# Mutating a nanobody against a bacterial histidine phosphatase family protein

Target sequence: MDGGVFLLVAFIRHGESELNRQGVLDGNSEAGLTEQGILQCMQLGQWIRHNLAEEAVIFSSPMRRARESAEYIRTAIAGKIYIDDRLGEAEFGHLQGKSVTDIDWDAEIGKSGVESAAHIRRRAYQFLEDQCKANQDKLVLVVTHGSFIRYLFSMIDSKFDLKCPVKNGSISLVEYQKPFGYRNAGFNITEFE

Starting nanobody (the binder), numbered sequentially along the chain: QVQLQESGGGLVQPGGSLRLSCAASGSLSFFSIMGWYRQAPGKQRELVAAIRFAGGTEYADSVKGRFTISRDNAKNTVYLQMNSLKPEDTAVYYCTAKNPSTGVEYWGQGTQVTVSS

Computed backbone of the complex, before any changes:
């Protein structure tokens, strides 16, 4: 019987932040959630409770918008929140605070001061491997950021389009099963009832 | 394409037991909620039991304590252990799965359970 290790990880882009609403790169800012961002997280928490689990192991990026999102999700599901630095957004360097529409992100990744795709994928993969060891047969929730999710999914799904946006308050599902590996089980899910 | 195949139905005496199995083939996500519905002649289809990957279960009041749903994630298979069967449990039992990412529901063809002396 070769299917003894299973991992279910749900990656959540934090709710709308004040900088998201303004259309600028959030990066390592400490901008908080908007009222809409809070609503997104509360609606997501209810959806998780009804569709996935009533409790989970919850990890969050150290950034304020992610921590706040995790707390609002936790109003609907049980779980302790763990902070993990590997879950942070891409380092944007000199692009920090610039208008999102003025930046060709794919052209800037990996240049001086901007985190490379390889580095983002490496820290995402290391995190996933730790969960495979520690949290088999549990639901793991991960509150993180758009670029993190995009590069993680590009690593596990050969059909993934890196130009796909990741919506605030969305949930994206990853499955693991030995010996087959990681699989995209749903991306950028929103519109919760 | 996802297919659900039920097995284990049949004729059984009142008080007896049966174990239904439902194997999922194709690309059914492990996040899917799997379960069983039943439909007796002339009645509406009703939920019997459901199970999430993380083990959360739901049962109809009429079967609590008698039926147990379980799930083998490695085989993507769900089971319904039916004990203390009664004539009113006679129905076609359908395996179901709901994909939470798409909302799509999948249904098996059904397996007949008949409880009769």
């Amino acid at each position: 019987m070769d299917g003894g290790v299973f991992l279910l990880v749900a990656f959540i882009r934090h709710g709308e932040s004040e900088l998201n609403r303004q259309g600028v790169l959030d990066g390592n800012s400490e901008a908080g959630l908007t009222e809409q961002g809070i609503l997104q997280c509360m609606q997501l928490g209810q959806w998780i409770r009804h569709n996935l689990a009533e409790e989970a192991v919850i990890f969050s990026s150290p950034m304020r918008r992610a921590r706040e999102s995790a707390e609002y999700i936790r109003t609907a599901i049980a779980g302790k929140i763990y902070i993990d630095d590997r879950l942070g957004e891409a380092e944007f360097g000199h692009l920090q605070g610039k208008s999102v529409t003025d930046i060709d992100w794919d052209a800037e990744i990996g240049k001086s001061g901007v985190e490379s795709a390889a580095h983002i994928r490496r820290r995402a993969y290391q995190f996933l491997e730790d969960q495979c060891k520690a949290n088999q047969d549990k639901l793991v929730l991960v509150v993180t950021h758009g670029s993190f999710i995009r590069y993680l999914f590009s690593m596990i799904d050969s059909k993934f389009d890196l130009k796909c946006p990741v919506k605030n308050g969305s949930i994206s599902l990853v499955e693991y099963q030995k010996p087959f590996g990681y699989r995209n089980a749903g991306f950028n899910i929103t519109e919760f009832e | 394409q996802v297919q659900l195949q039920e097995s284990g139905g049949g004729l059984v005496q009142p008080g007896g037991s049966l174990r239904l199995s439902c194997a999922a083939s194709g690309s059914l996500s492990f996040f899917s909620i799997m379960g069983w519905y039943r439909q007796a002649p002339g009645k509406q289809r009703e939920l019997v039991a459901a199970i999430r990957f993380a083990g959360g279960t739901e049962y109809a009041d009429s079967v609590k304590g008698r039926f147990t749903i379980s799930r083998d994630n490695a085989k993507n298979t769900v089971y319904l252990q039916m004990n203390s069967l009664k004539p009113e449990d006679t129905a076609v039992y359908y395996c179901t799965a709901k994909n939470p990412s798409t909302g799509v529901e999948y249904w098996g063809q059904g397996t007949q359970v008949t409880v009769s002396s």

All structures and binding outcomes here come from computation rather than experiment.

1. Does the binder's P100->F mutant, in CDR3, bind worse than the starting design, our first baseline? Prediction: no, they are comparable. P100 rests against target W47 and L52, and phenylalanine also reaches L173 and I189. Meanwhile, binder S29 loses its hydrogen bond to target E175 and binder F30 changes partners, so gains and losses may cancel. The baseline stays.

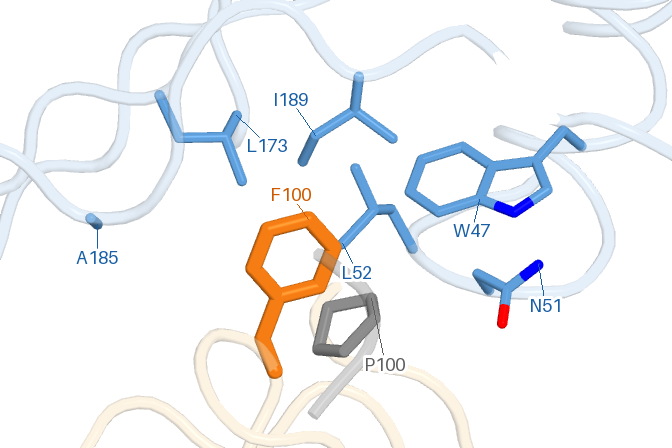
P100->F near target W47, L52, L173 and I189, with the old side chain gray, the new one orange and target residues blue. The close-ups each come from a single predicted structure, whose polar contacts are dashed; the discussion ignores those that don't recur across predictions.

2. Would R52->L, in CDR2, improve on the baseline? Prediction: no, it is a setback. Binder R52 lies against the target's L52, but with leucine the complex cannot be placed reliably. A greasy side chain alone is apparently not enough here, and arginine stays.

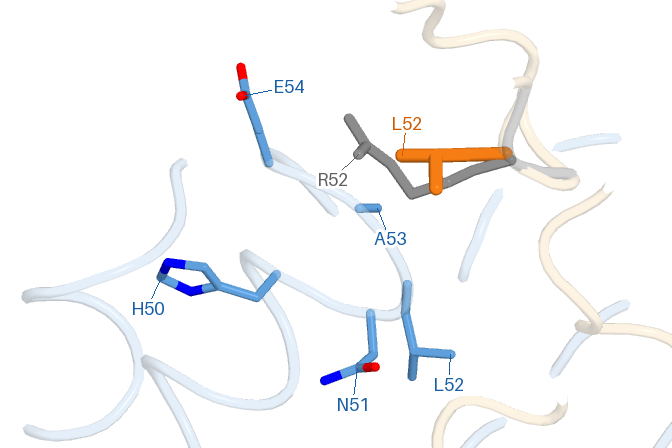
R52->L, overlaid on the earlier design's pose, near target H50 to E54.

3. What verdict describes the effect of S32->G, in CDR1, on binding? Prediction: improvement. Serine makes no consistent target contact, and glycine only grazes target N51 and L52. Nearby, binder F30 trades target E175 and Q177 for the nonpolar L8, L52 and L173, while binder S29 loses its hydrogen bond. Glycine's flexibility may let the loop settle onto this hydrophobic patch. This mutant becomes the baseline.

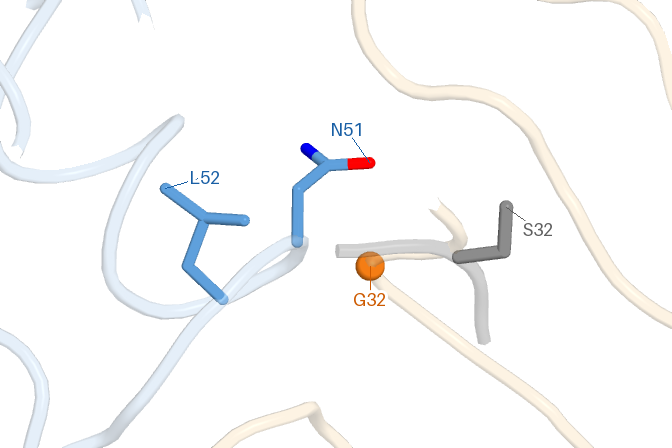
S32->G beside target N51 and L52.

4. If built, would the CDR2 mutant G56->S beat the baseline? Prediction: probably not; it falls short. Glycine just brushes target E54, whereas serine sits against it. The added contact does not explain the decline, though the loop may need glycine's backbone freedom. G56 stays.

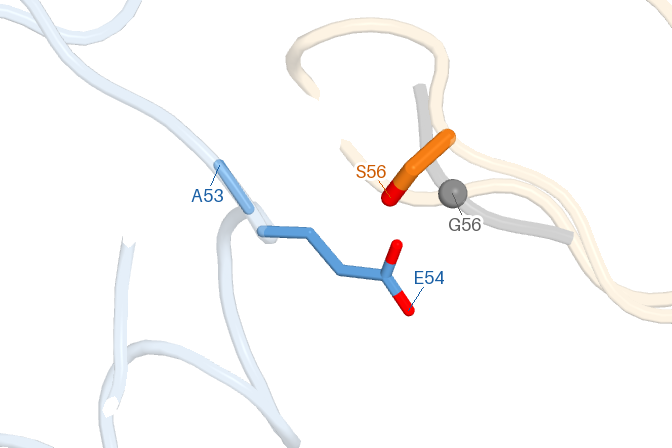
G56->S beside target A53 and E54.

5. Does the CDR3 mutant P100->G bind worse than the baseline? Prediction: yes, far worse. Proline leans on target W47, and with glycine no dependable binding arrangement emerges. Removing the ring probably costs both nonpolar contact and loop stiffness. The mutation is dropped.

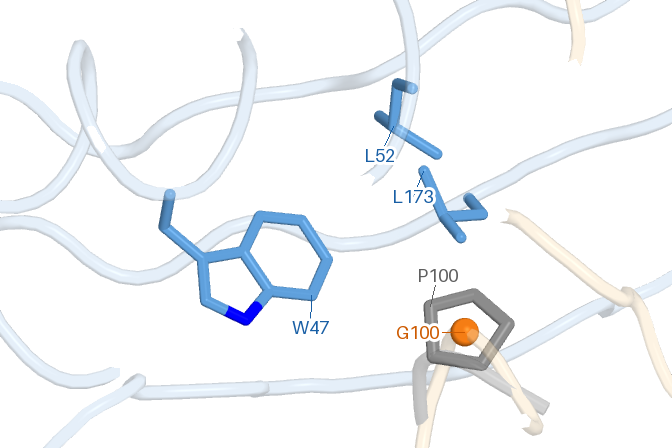
P100->G near target W47, L52 and L173.

6. Would F30->K in CDR1, together with A54->D in CDR2, improve on the baseline? Prediction: no, it is a large setback. Binder F30 covers target L8, L52, L173 and A185, while binder A54 makes a backbone hydrogen bond with target L52. The mutant's placement is uncertain. Lysine suits a hydrophobic patch poorly, and aspartate could repel target E54, but neither effect is isolated. Both mutations are dropped.

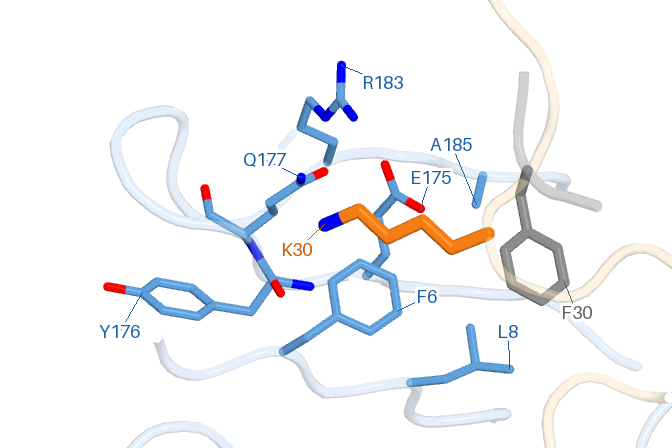
F30->K, overlaid on the earlier design's pose, near target F6, L8, E175 and A185.

7. How would you sum up the effect of R52->M, in CDR2? Prediction: a steep decline. In the current baseline, arginine hydrogen-bonds to the target's R49 backbone, touches its L52 and A53, and forms a salt bridge with its E54. Methionine is long but uncharged and cannot donate that hydrogen bond, which may be why no reliable complex is modelled. Arginine stays.

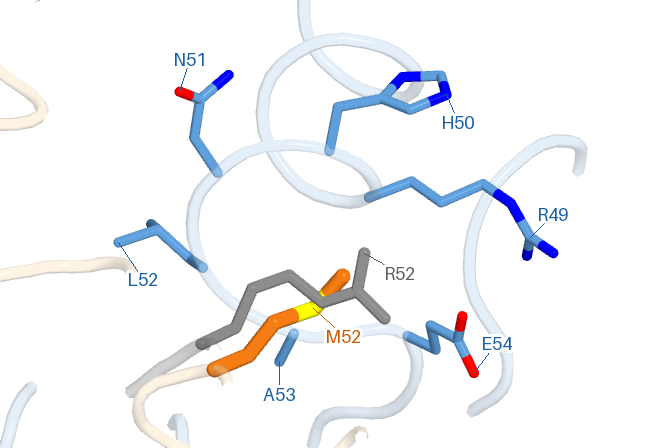
R52->M beside target R49 to E54.

8. Would a mutant with F30->P and G32->S, both in CDR1, outdo the baseline? Prediction: probably not; it falls far short. The pair removes the aromatic ring from the patch around target L8 and L173 and undoes the earlier glycine mutation. No trustworthy pose results. Proline may also distort the loop, but its share of the loss is unknown. Neither mutation is kept.

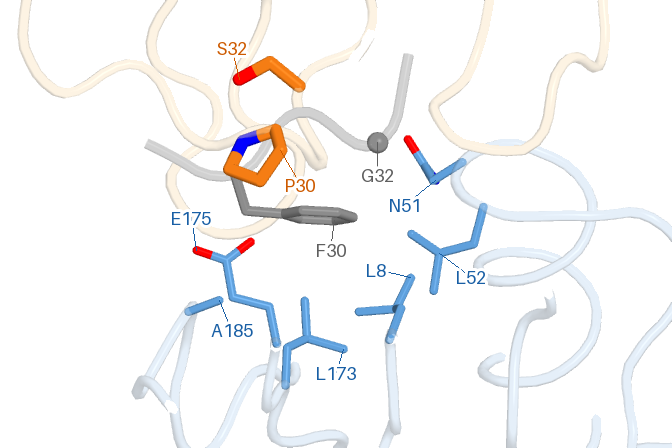
F30->P and G32->S near target L8, N51, L52, L173 and A185.

9. Is binding worse than the baseline's with I33->S in CDR1 and R52->H in CDR2? Prediction: yes, much worse. Binder I33 contacts target N51, and binder R52 bonds to target R49 and E54. Serine offers less surface, and histidine is shorter than arginine and mostly neutral. Either could account for the mutant's poorly defined position. The baseline stays.

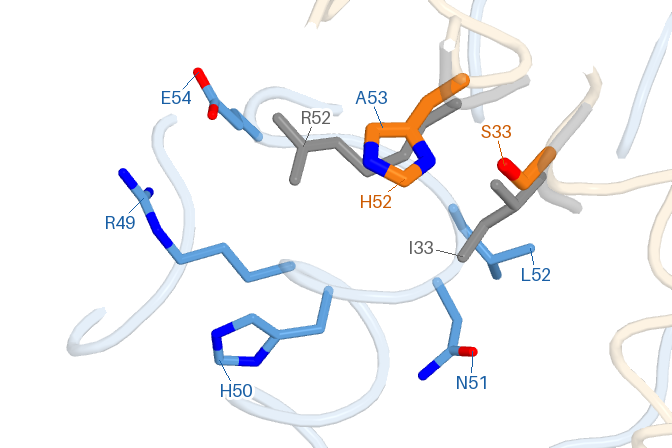
I33->S and R52->H beside target R49 to E54.

10. Would switching to the CDR2 mutant R52->K improve binding? Prediction: yes, it is an improvement. Lysine keeps both the hydrogen bond to the target's R49 backbone and the salt bridge with E54. It also extends the packing from target L52 and A53 to H50 and E54. Its slimmer tip may fit this helix end more snugly while supplying the same charge. This mutant becomes the baseline.

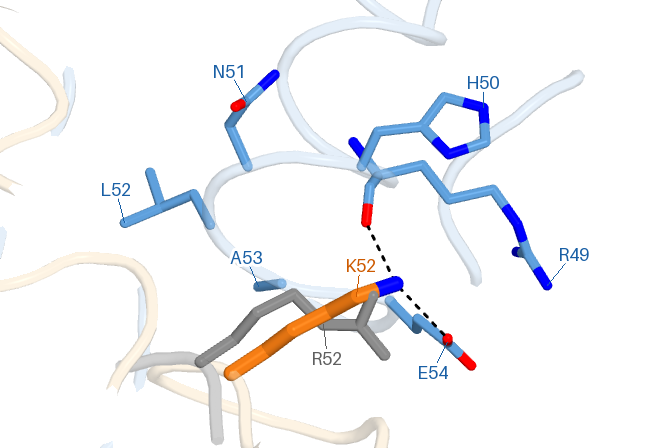
R52->K beside target R49, H50, L52, A53 and E54.

11. In brief, what does K52->L, in CDR2, do to binding? Prediction: a large decline. Leucine still touches target H50 through A53, but the hydrogen bond and salt bridge vanish. The binder shifts, and its F30 leaves target A185. This suggests that the charged tip holds the nanobody in position. Lysine stays.

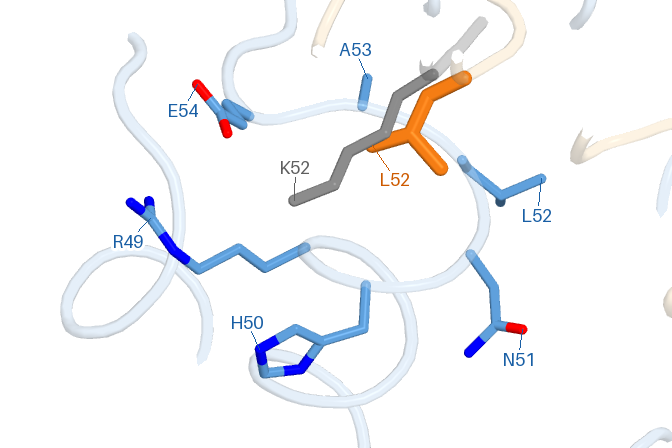
K52->L beside target R49 to E54.

12. If made, would the CDR1 mutant L28->D beat the baseline? Prediction: probably not; it is weaker. Leucine lies against target F180 and R183. Aspartate forms a salt bridge with R183 but loses F180, and binder F30 again leaves target A185. The new charge pair may not repay the lost packing and the cost of pulling aspartate out of water. L28 stays.

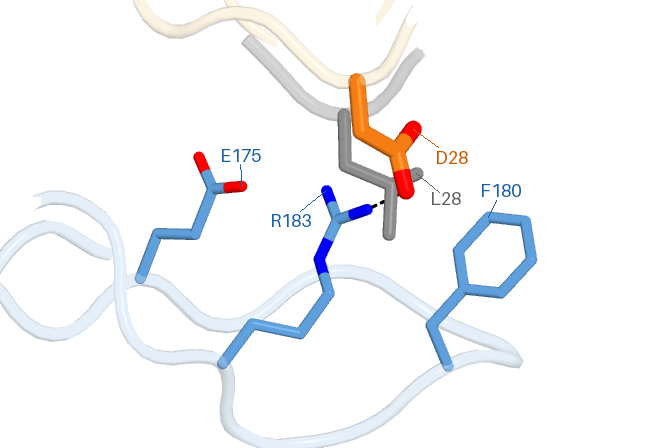
L28->D near target E175, F180 and R183.

13. Does the CDR3 mutant P100->R bind worse than the baseline? Prediction: yes, worse. Like proline, arginine contacts target W47, but it gives up target L52 to touch and hydrogen-bond with N51. Binder D72 also comes close to the like-charged target D137. A polar bond seems a poor exchange for nonpolar contact here, and the mutation is dropped.

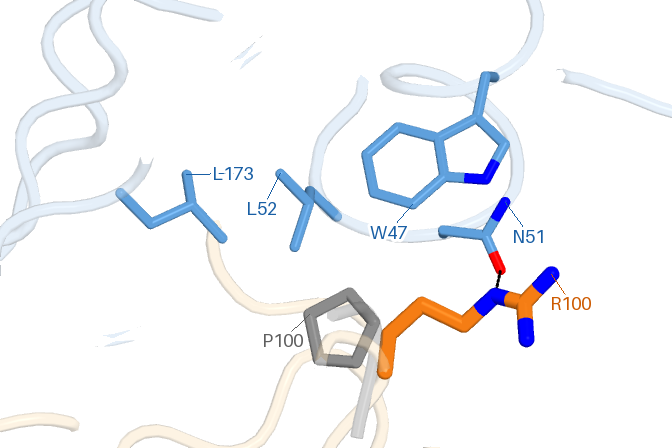
P100->R near target W47, N51, L52 and L173.

14. Would K52->Y, in CDR2, improve on the baseline? Prediction: no, it is a major setback. Tyrosine can donate a hydrogen bond, but it is bulky and cannot replace lysine's salt bridge with target E54. The mutant has no well-defined pose, again suggesting a need for positive charge. Lysine stays.

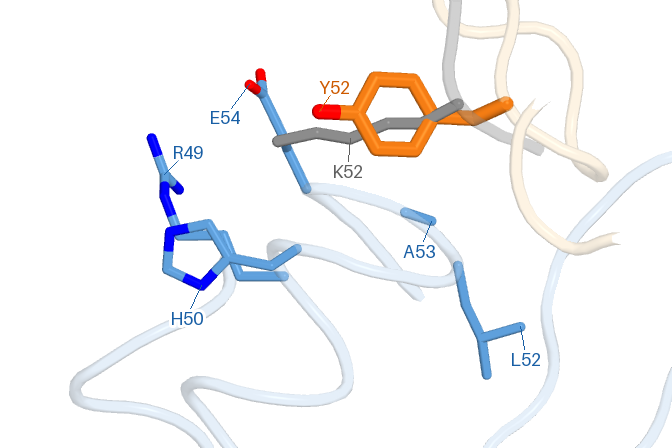
K52->Y beside target R49, H50, L52, A53 and E54.

15. What effect do L28->E in CDR1 and S101->R in CDR3 have together? Prediction: none. Glutamate gives up leucine's contacts with target F180 and R183, while arginine touches target I189 as serine does. Binder S29 regains its hydrogen bond to target E175. The mutations may be individually harmless or may offset each other. The baseline stays.

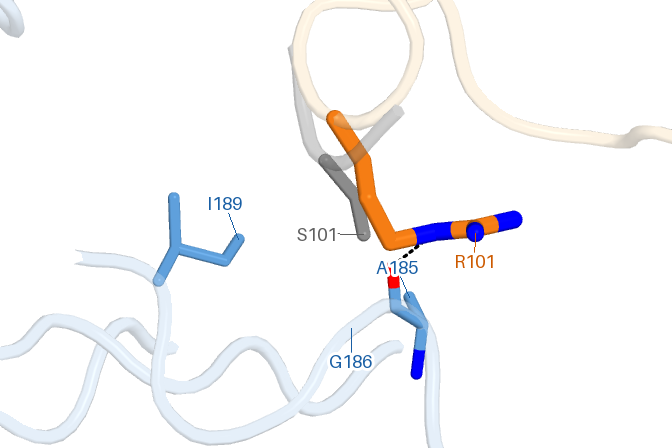
S101->R near target A185, G186 and I189.

16. Would a mutant with F30->I in CDR1 and P100->F in CDR3 beat the baseline? Prediction: most likely, yes. Isoleucine keeps target L8, L173 and A185 but releases L52. Phenylalanine retains proline's contacts with target W47 and L52 and adds N51, I171 and L173, while framework A74 meets target F6. The smaller residue at 30 may make room for the ring at 100. However, P100->F alone was tested only on the starting design, so neither mutation can take sole credit. Both are kept.

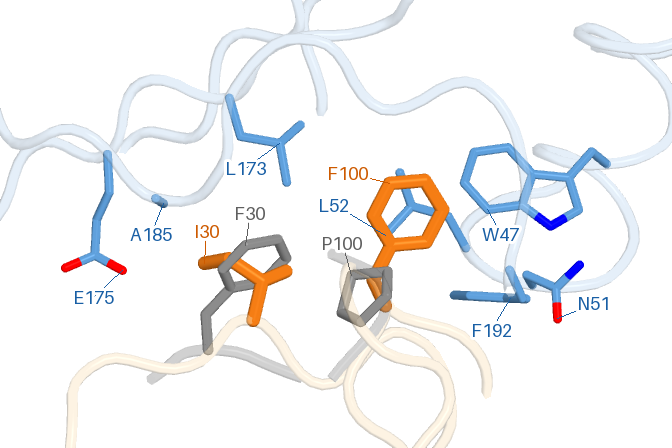
F30->I and P100->F near target W47, N51, L52, L173 and A185.

The best design overall carries F30->I, S32->G, R52->K and P100->F. It is predicted to bind far better than the starting nanobody, with a confidently modelled interface.

Final sequence: QVQLQESGGGLVQPGGSLRLSCAASGSLSIFGIMGWYRQAPGKQRELVAAIKFAGGTEYADSVKGRFTISRDNAKNTVYLQMNSLKPEDTAVYYCTAKNFSTGVEYWGQGTQVTVSS

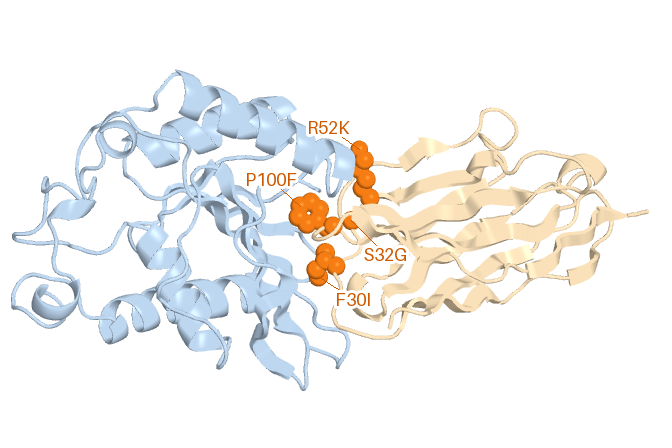
The whole final complex, with the target pale blue, the binder pale orange and side chains that differ from the start as orange spheres.

What does this target want from a binder? First, the predictions favor hydrophobic side chains over the target's W47, L52 and nonpolar strand residues. Binder I30 covers L8, L173 and A185, and binder F100 covers W47, L52, I171 and L173. Binder F53, which was never mutated, adds contacts with F6, L8, L52 and L139.

Second, they favor a long, positively charged side chain at binder position 52, with lysine ahead of arginine, to reach the target's R49 backbone and E54. Beside it, binder residues 53 to 55 form backbone hydrogen bonds with the target's loop at L52 and E54. Glycine is preferred to serine at binder positions 32 and 56.

The predictions argue against uncharged residues at binder position 52, glycine or arginine at 100, and aspartate at 28. Lysine and proline at 30 are suspect, though each is tested only alongside another mutation. An added hydrogen bond or salt bridge does not guarantee better predicted binding when nonpolar packing is lost with it.